Changes to a nanobody directed at a PIN domain-containing protein

The target is a PIN domain-containing protein from the DPANN group.

Target sequence: MDLVIDANILFAALIKKGKTEELLFKDNLHIFAPEFIFEEFEKYSSLILEKTERSKEEFEKLIEILRKRIKIISSEETEEYLIEAIKICPDKKDTDYFALALKMNCAIWSNDNTIKAKQNRIDIYSTEDLMKLI

Starting nanobody sequence: QVQLQESGGGLVQAGGSLRLSCAASGTSSSSNVMGWYRQAPGKEREFVATISNRRDEAYADSVKGRFTISRDNAKNTVYLQMNSLKPEDTAVYYCAVFLRRRGLTVYWGQGTQVTVSS

A model of the two together, with the target as the first chain:
């Protein structure tokens, strides 16, 4: 199963050991993200470090492992999908995730109920939804 | 610094036409998507149309066939030709420019009022 993750899924795994981290490492899940997802991480990294249950060493090790686990897709590879992504995306800050989901023809893994409720072009799977499907 | 200036709004009777313009400064026309959104009183801002730097176009279903988006890259300007206007098209129309630097960032104009009387 191919999935695009949003930044909050990445952040949840970095803050706490649990189901999000376990799902990210499932062999039958192929995890994709836009290249700016780590720039989002850098923007919020101090807040994530304040909230995390992990030591700094564990946190840094987990980031290194996640960079190898998550397939990063360049902005250039999704450029032709921007027009449709802009049209369907309820919140413009999420447009790159939608462009990637259109390119990969897959669902977005997100716990954001707004994007699930306000559009039906891209399937939105919550963490709870994914636990039921696999 | 990105700046957007809309023009061409006004009052028009149902069935009439208007042409909106938006000039962008502080950005290259070769690297952006330009478009139009609108917001009626008491409603959320909604998508109207976009045009890519490759001139690929997308429209909201409610305006398809009546509105035409175009751009002049030499002037860094986007246009919206609005034909067969309906009272439901009454809104403030906002120019939008989408830039990809570190993810997609949207820049908004100040808006131009379009009022369609029945």
């Amino acid at each position: 199963m191919d999935l695009v993750i949003d930044a909050n899924i990445l952040f949840a795994a970095l803050i706490k050991k649990g189901k999000t981290e376990e799902l990210l490492f499932k062999d039958n899940l192929h995890i994709f993200a836009p290249e700016f997802i780590f720039e989002e991480f850098e923007k919020y990294s101090s807040l994530i470090l304040e909230k995390t249950e992990r030591s700094k060493e564990e946190f840094e090790k987990l980031i290194e492992i996640l960079r190898k686990r998550i397939k990063i897709i360049s902005s250039e590879e999704t450029e032709e999908y921007l027009i449709e992504a802009i049209k369907i995306c309820p919140d413009k800050k999420d447009t790159d995730y939608f462009a990637l989901a259109l390119k990969m023809n897959c669902a977005i893994w997100s716990n954001d109920n707004t994007i699930k409720a306000k559009q039906n072009r891209i399937d939105i799977y919550s963490t709870e939804d994914l636990m039921k499907l696999i | 610094q990105v700046q957007l200036q809309e023009s061409g709004g006004g009052l028009v009777q149902a069935g009439g036409s208007l042409r909106l313009s938006c000039a962008a400064s502080g950005t290259s026309s070769s690297s952006n998507v330009m478009g139009w959104y609108r917001q009626a009183p008491g409603k959320e801002r909604e998508f109207v149309a976009t045009i890519s730097n490759r001139r690929d176009e997308a429209y909201a279903d409610s305006v398809k066939g009546r509105f035409t988006i175009s751009r002049d890259n030499a002037k860094n300007t986007v246009y919206l030709q609005m034909n067969s206007l309906k009272p439901e098209d009454t809104a403030v129309y906002y120019c939008a420019v989408f830039l990809r630097r570190r993810g997609l960032t949207v820049y908004w104009g100040q808006g131009t009022q379009v009022t369609v009387s029945s």

All structures and binding outcomes here are computed predictions, untested by experiment.

1. The change S52T alters a CDR2 serine that rests against target Ile83. Predicted binding is much weaker than for the starting design, which remains the current lead. The variant has no reliable modelled pose, so the cause is uncertain, but threonine's branch next to the backbone may crowd this spot.

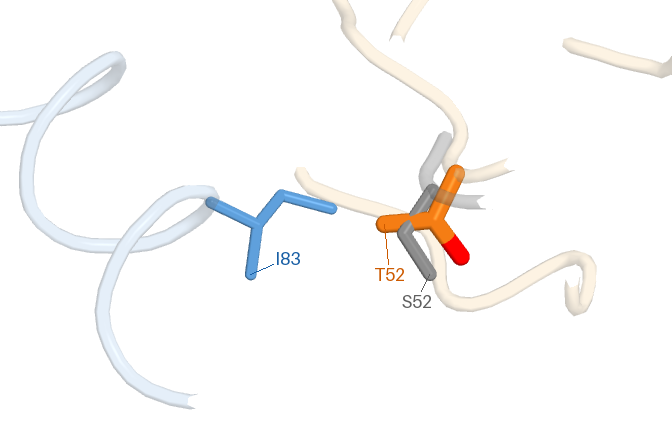
S52T beside target Ile83, with the old side chain in gray, the new one in orange and the target in blue. The close-ups each come from a single predicted structure, whose polar contacts are dashed; the discussion ignores those that don't recur across predictions.

2. This step pairs D56T in CDR2 with G103R in CDR3. Asp56 only grazes target Ile83, and Gly103 has marginal contact with target Phe36 and Asp96. Predicted binding becomes much stronger, and both changes enter the current lead. Thr56 settles against Ile83, while Arg103 lies on Phe36, forms a salt bridge with target Glu40 and hydrogen-bonds to the backbone of target Lys93. Binder Arg100 also gains a salt bridge to target Glu79. The long, positive Arg103 plausibly reaches partners that glycine cannot, though this step does not separate the two changes.

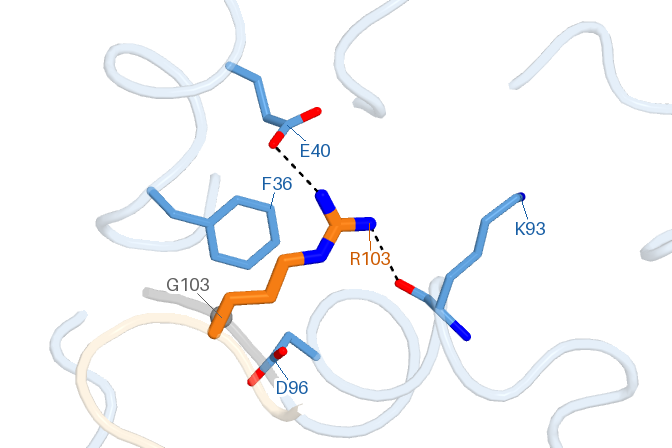
G103R with target Phe36, Glu40, Lys93 and Asp96.

3. R102W and L104F both fall in CDR3. Arg102 forms a salt bridge with target Glu39, while Leu104 contacts target Leu82, Ile86 and Thr95 and makes a backbone hydrogen bond to Asp96. The pair weakens predicted binding and is dropped. Trp102 touches target Glu39, Glu40 and Lys43 but has no charge to pair. Phe104 trades Leu82 and the Asp96 bond for target Lys92 and Lys93, and binder Tyr37 loses contact with Lys92. Either the lost charge or the bulkier rings could be responsible.

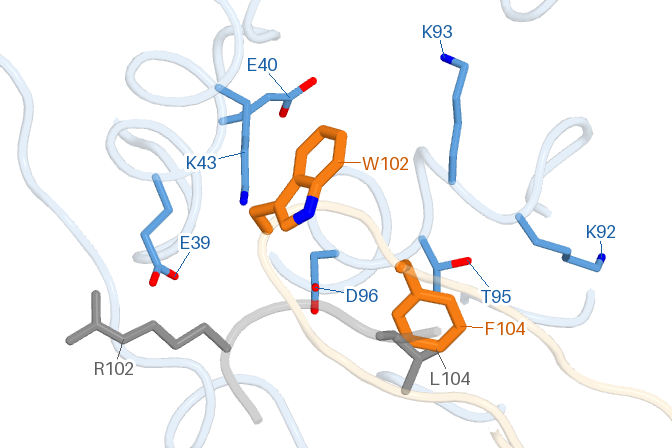
R102W and L104F with target Glu39, Glu40, Lys43, Lys92, Lys93, Thr95 and Asp96.

4. R103L replaces the arginine that engages target Phe36, Glu40 and the Lys93 backbone. The result is much weaker predicted binding, so Arg103 stays. Leu103 touches target Phe36, Glu40 and Asp96, but forms neither the salt bridge nor the hydrogen bond. Nonpolar contact alone appears insufficient in this acidic patch.

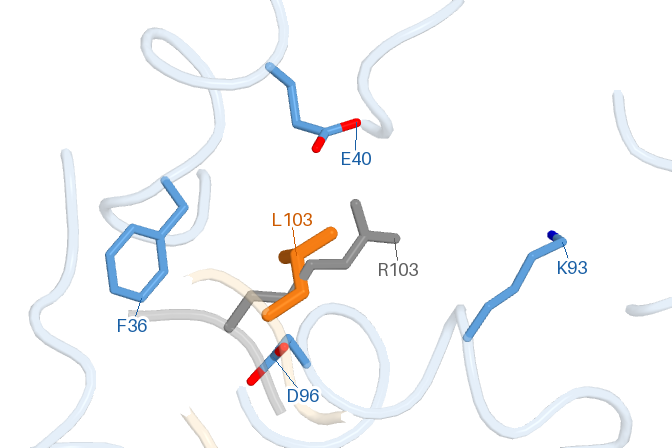
R103L with target Phe36, Glu40, Lys93 and Asp96.

5. R100M changes a CDR3 arginine that lies against target Ser75 and Leu82, hydrogen-bonds to Thr78 and the Ser75 backbone, and forms salt bridges with Glu79 and Asp96. Predicted binding is far weaker, and the current lead stands. Met100 keeps only the contacts with Ser75 and Leu82, which suggests that arginine's charged tip supplies much of its value.

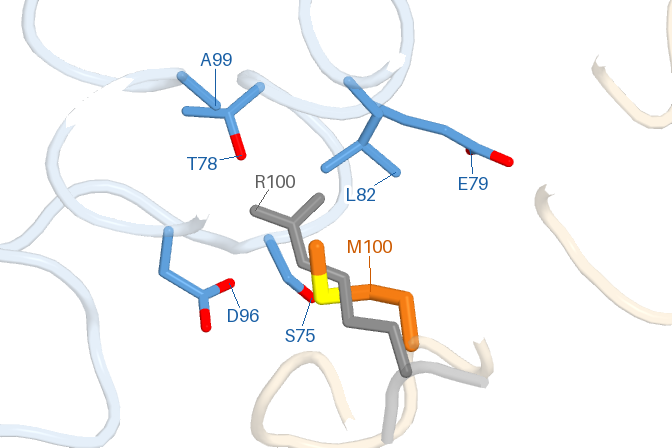
R100M with target Ser75, Thr78, Glu79, Leu82 and Asp96.

6. The next step combines T50Y in CDR2 with R100S. Thr50 lightly brushes target Ile83 and Ile86, and Arg100 holds the polar network around target Asp96. With both changes, predicted binding is much weaker, and neither is kept. No dependable pose emerges. Serine is probably too short to replace the arginine and lacks its charge, but the large tyrosine may also interfere.

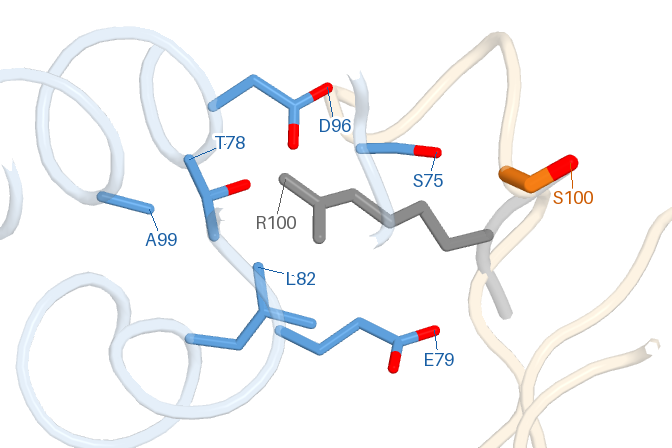
R100S with target Ser75, Thr78, Glu79, Leu82 and Asp96.

7. S52R accompanies F98S in CDR3. Ser52 meets target Ile83, and Phe98 lies against target Ile86 and Lys92. This variant has far weaker predicted binding and is set aside. It cannot be placed on the target with confidence. A large charged group beside Ile83 and the loss of an aromatic contact are both plausible causes.

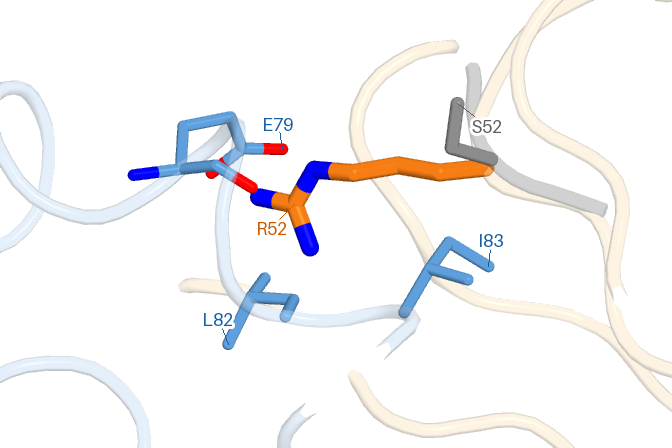
S52R laid onto the earlier design's pose, with target Glu79, Leu82 and Ile83.

8. In CDR1, V33I lengthens a valine that contacts target Ile83 and Ile86. Predicted binding is stronger, and this variant becomes the current lead. Ile33 keeps both contacts and also reaches target Leu82, so its extra carbon probably fits this hydrophobic helix face more fully. Elsewhere, framework Glu44 gains a salt bridge to target Lys118, while binder Asn32 and Arg100 lose their polar links to target Glu79.

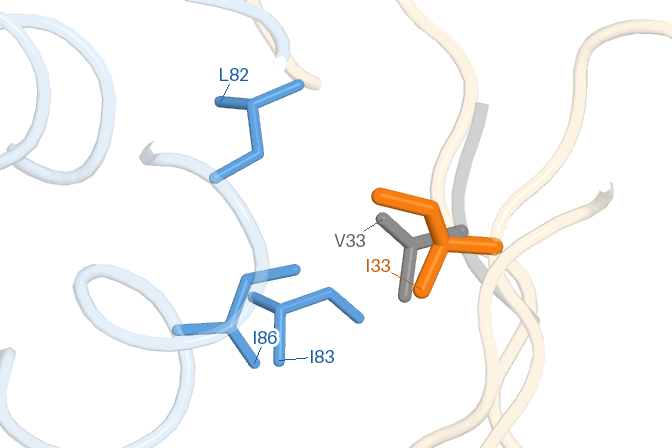
V33I with target Leu82, Ile83 and Ile86.

9. S52N and R100M are made together. Ser52 touches target Ile83, and Arg100 now engages target Ser75, Thr78, Leu82 and Asp96. Weaker predicted binding follows, leaving the current lead in place. Asn52 still meets Ile83, whereas Met100 touches Ser75 and Leu82 without the hydrogen bonds or salt bridge. In light of step 5, the missing arginine is the likelier cause.

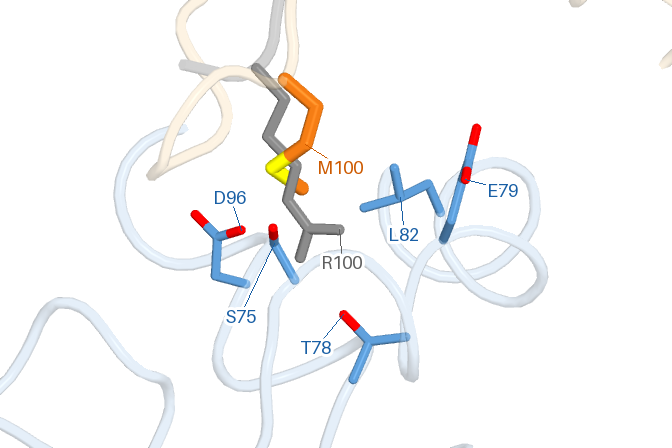
R100M with target Ser75, Thr78, Glu79, Leu82 and Asp96.

10. Here A58G in CDR2 is paired with R100M. Ala58 only skims target Ile83, while Arg100 bonds to target Ser75, Thr78 and Asp96. Predicted binding is much weaker, and the pair is discarded. Gly58 stays at the margin of Ile83, Met100 again lacks the polar bonds, and binder Val106 loses contact with target Lys92. The lost polar bonds probably matter, though glycine may add to the cost.

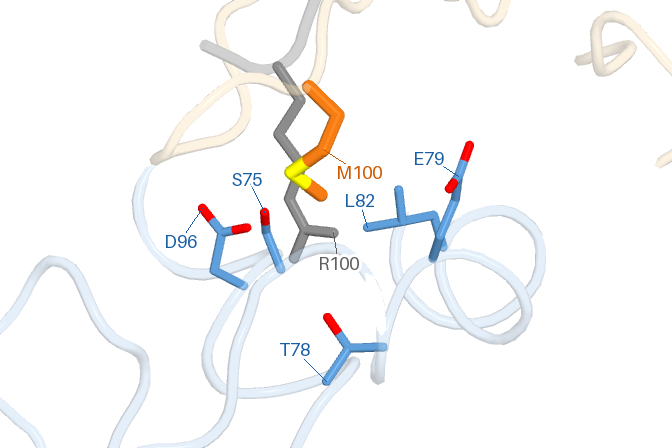
R100M among target Ser75, Thr78, Glu79, Leu82 and Asp96.

11. R100M is now applied alone to the lead carrying Ile33, replacing the arginine that reaches target Ser75, Thr78, Leu82 and Asp96. It greatly weakens predicted binding, so Arg100 is retained. Met100 merely rests against target Glu79 and Leu82, supporting a need for charge and hydrogen-bond donors here. The loss is smaller in step 9, so Asn52 may compensate in part, although the contacts do not show how.

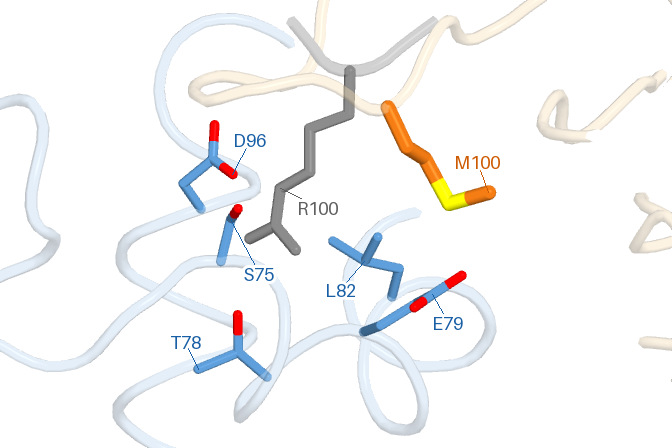
R100M beside target Ser75, Thr78, Glu79, Leu82 and Asp96.

12. I51L and T56D alter two CDR2 residues that, in the current lead, only graze target Ile83. Predicted binding is essentially unchanged, and the changes are not adopted. Leu51 and Asp56 are just as peripheral. Because T56D restores the starting residue, the gain in step 2 probably comes mainly from Arg103, unless Leu51 masks a loss.

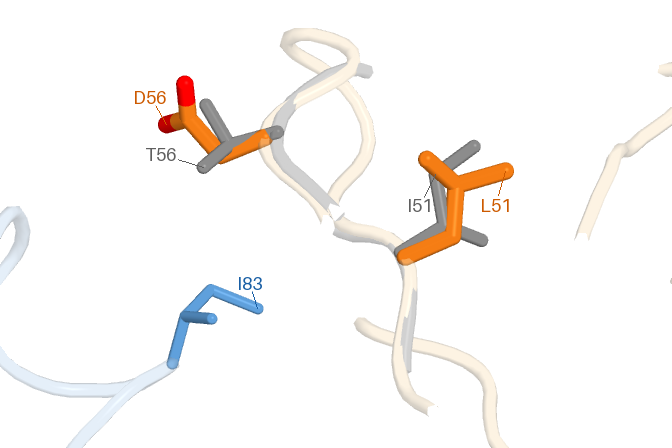
I51L and T56D with target Ile83.

13. R102G removes the CDR3 side chain that lies against target Glu39 and pairs with its charge. Predicted binding stays about level, and the current lead keeps Arg102. Gly102 has little contact with target Phe36 and Glu39, and binder Arg100 loses its hold on target Ser75 and Thr78. The Glu39 salt bridge appears dispensable, and Arg100 may depend more on its surviving contacts with target Leu82 and Asp96.

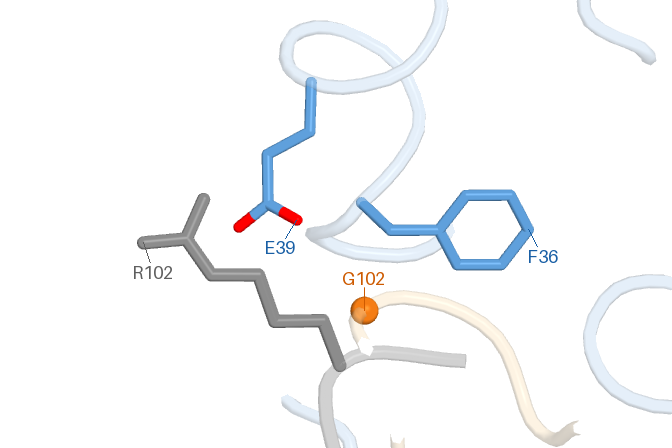
R102G with target Phe36 and Glu39.

14. A58G, on its own, trims an alanine at the fringe of target Ile83. Predicted binding is weaker, so Ala58 stays. Gly58 is similarly marginal, but binder Arg100 loses its hydrogen bonds to target Ser75 and Thr78 and its contact with Leu82. The local contacts do not explain the result; glycine may loosen the backbone and affect the interface indirectly.

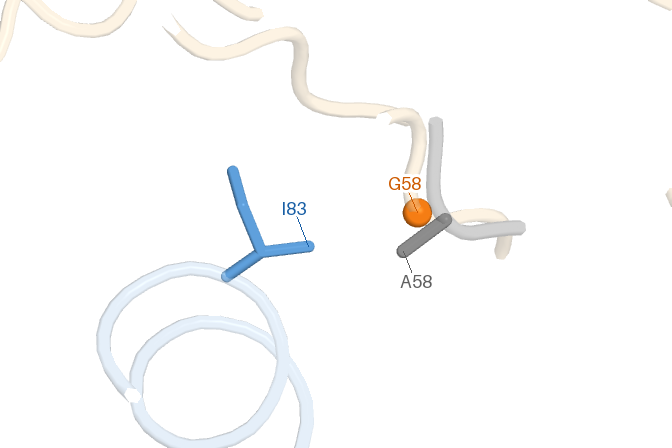
A58G with target Ile83.

15. R55G replaces a CDR2 arginine that has no consistent contact with the target. There is no appreciable difference in predicted binding, and the current lead is kept. Gly55 likewise finds no steady partner, as expected for a position that contributes little to the interface.

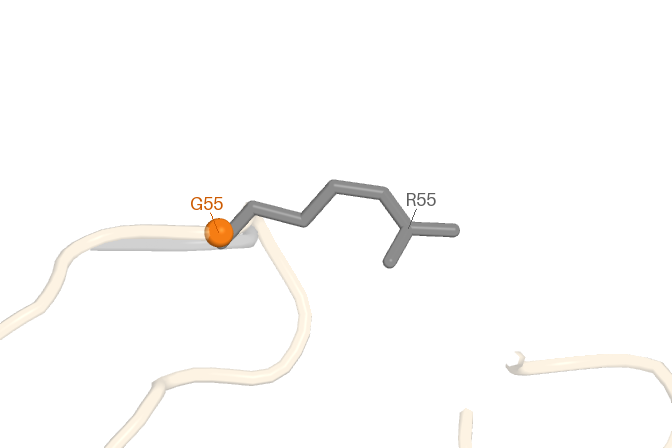
R55G, with no target residue near enough to be drawn.

16. E57L changes a CDR2 glutamate that scarcely reaches target Ile83. Predicted binding turns much weaker, and the change is rejected. The nanobody shifts on the target, placing Leu57 against target Glu79 and Glu80. Binder Phe47 and Thr50 pick up Ile83, but binder Ile33 leaves target Leu82, Ile83 and Ile86. The new contacts apparently fail to make up for that hydrophobic fit.

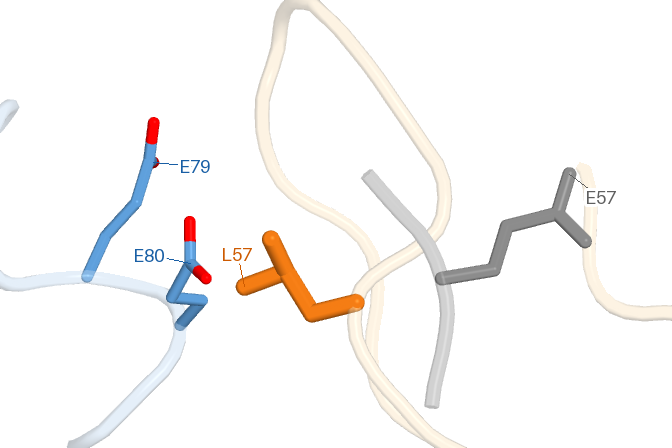
E57L with target Glu79 and Glu80, the old binder laid onto the new pose.

17. S52I and A58M enlarge two CDR2 residues near target Ile83, which Ser52 contacts and Ala58 only brushes. Together they give far weaker predicted binding and are not carried forward. Ile52 meets Ile83, and Met58 spreads over target Ile83, Glu84 and Lys87. However, binder Ile33 loses Ile83 and binder Arg102 no longer lies against target Glu39. The added bulk may displace existing contacts. Isoleucine branches like the threonine of step 1, but its share of the loss is unresolved.

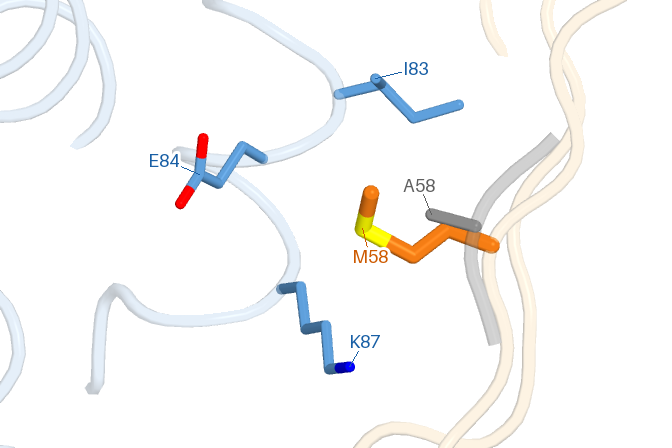
A58M with target Ile83, Glu84 and Lys87.

18. F98L and V106A shrink two CDR3 side chains. Phe98 contacts target Ile86 and Lys92, and Val106 also touches Lys92. Predicted binding weakens, and the current lead holds. Leu98 keeps Ile86 but loses Lys92, which Ala106 still reaches. Thinner cover over the lysine's hydrocarbon stem is a likely reason, though neither change is tested alone.

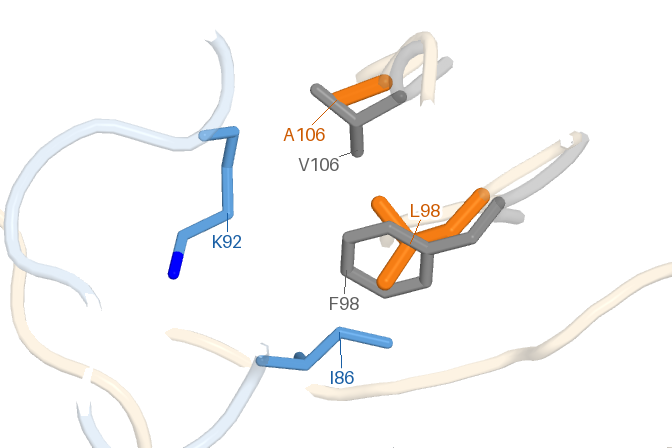
F98L and V106A with target Ile86 and Lys92.

The best design overall is the lead from step 8, carrying V33I, D56T and G103R. Its interface is modelled with confidence, and its predicted binding is much stronger than that of the starting design.

Final sequence: QVQLQESGGGLVQAGGSLRLSCAASGTSSSSNIMGWYRQAPGKEREFVATISNRRTEAYADSVKGRFTISRDNAKNTVYLQMNSLKPEDTAVYYCAVFLRRRRLTVYWGQGTQVTVSS

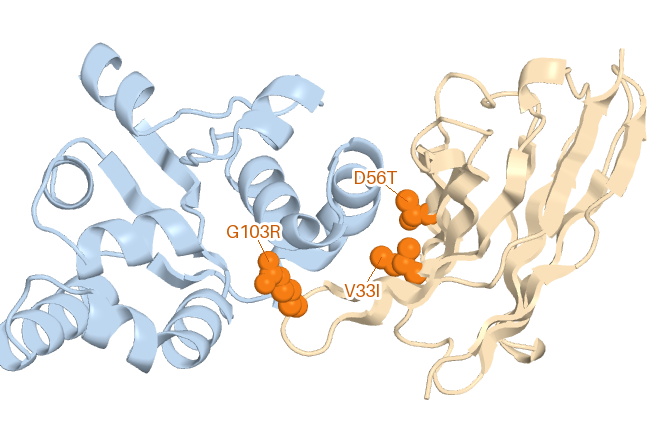
The whole final complex, with the target in pale blue, the binder in pale orange and side chains that differ from the start as orange spheres.

For this target, the predictions favor arginine at binder positions 100 and 103. Arg100 pairs with target Asp96 and reaches Ser75, Thr78 and Leu82, while Arg103 engages target Glu40, Phe36 and the Lys93 backbone. A nonpolar replacement at either position sharply weakens predicted binding. Placement seems to matter more than overall charge, since binder Arg55 or Arg102 can become glycine with little effect.

The predictions also favor a close hydrophobic fit over target Leu82, Ile83 and Ile86, with isoleucine preferred to valine at binder position 33. Binder Leu104 and Phe98 adjoin this patch, and Phe98, Val106 and Tyr37 cover target Lys92. Keeping the side-chain sizes at 98, 104 and 106 looks prudent, although the evidence comes from paired changes. Binder Phe47 and Tyr59 contact target Lys87 but are never varied.

In CDR2, the predictions favor keeping Ser52, Glu57 and Ala58. They disfavor threonine at 52, leucine at 57, glycine at 58, and bulky hydrophobic residues at 52 and 58 together, even where such changes create new contacts.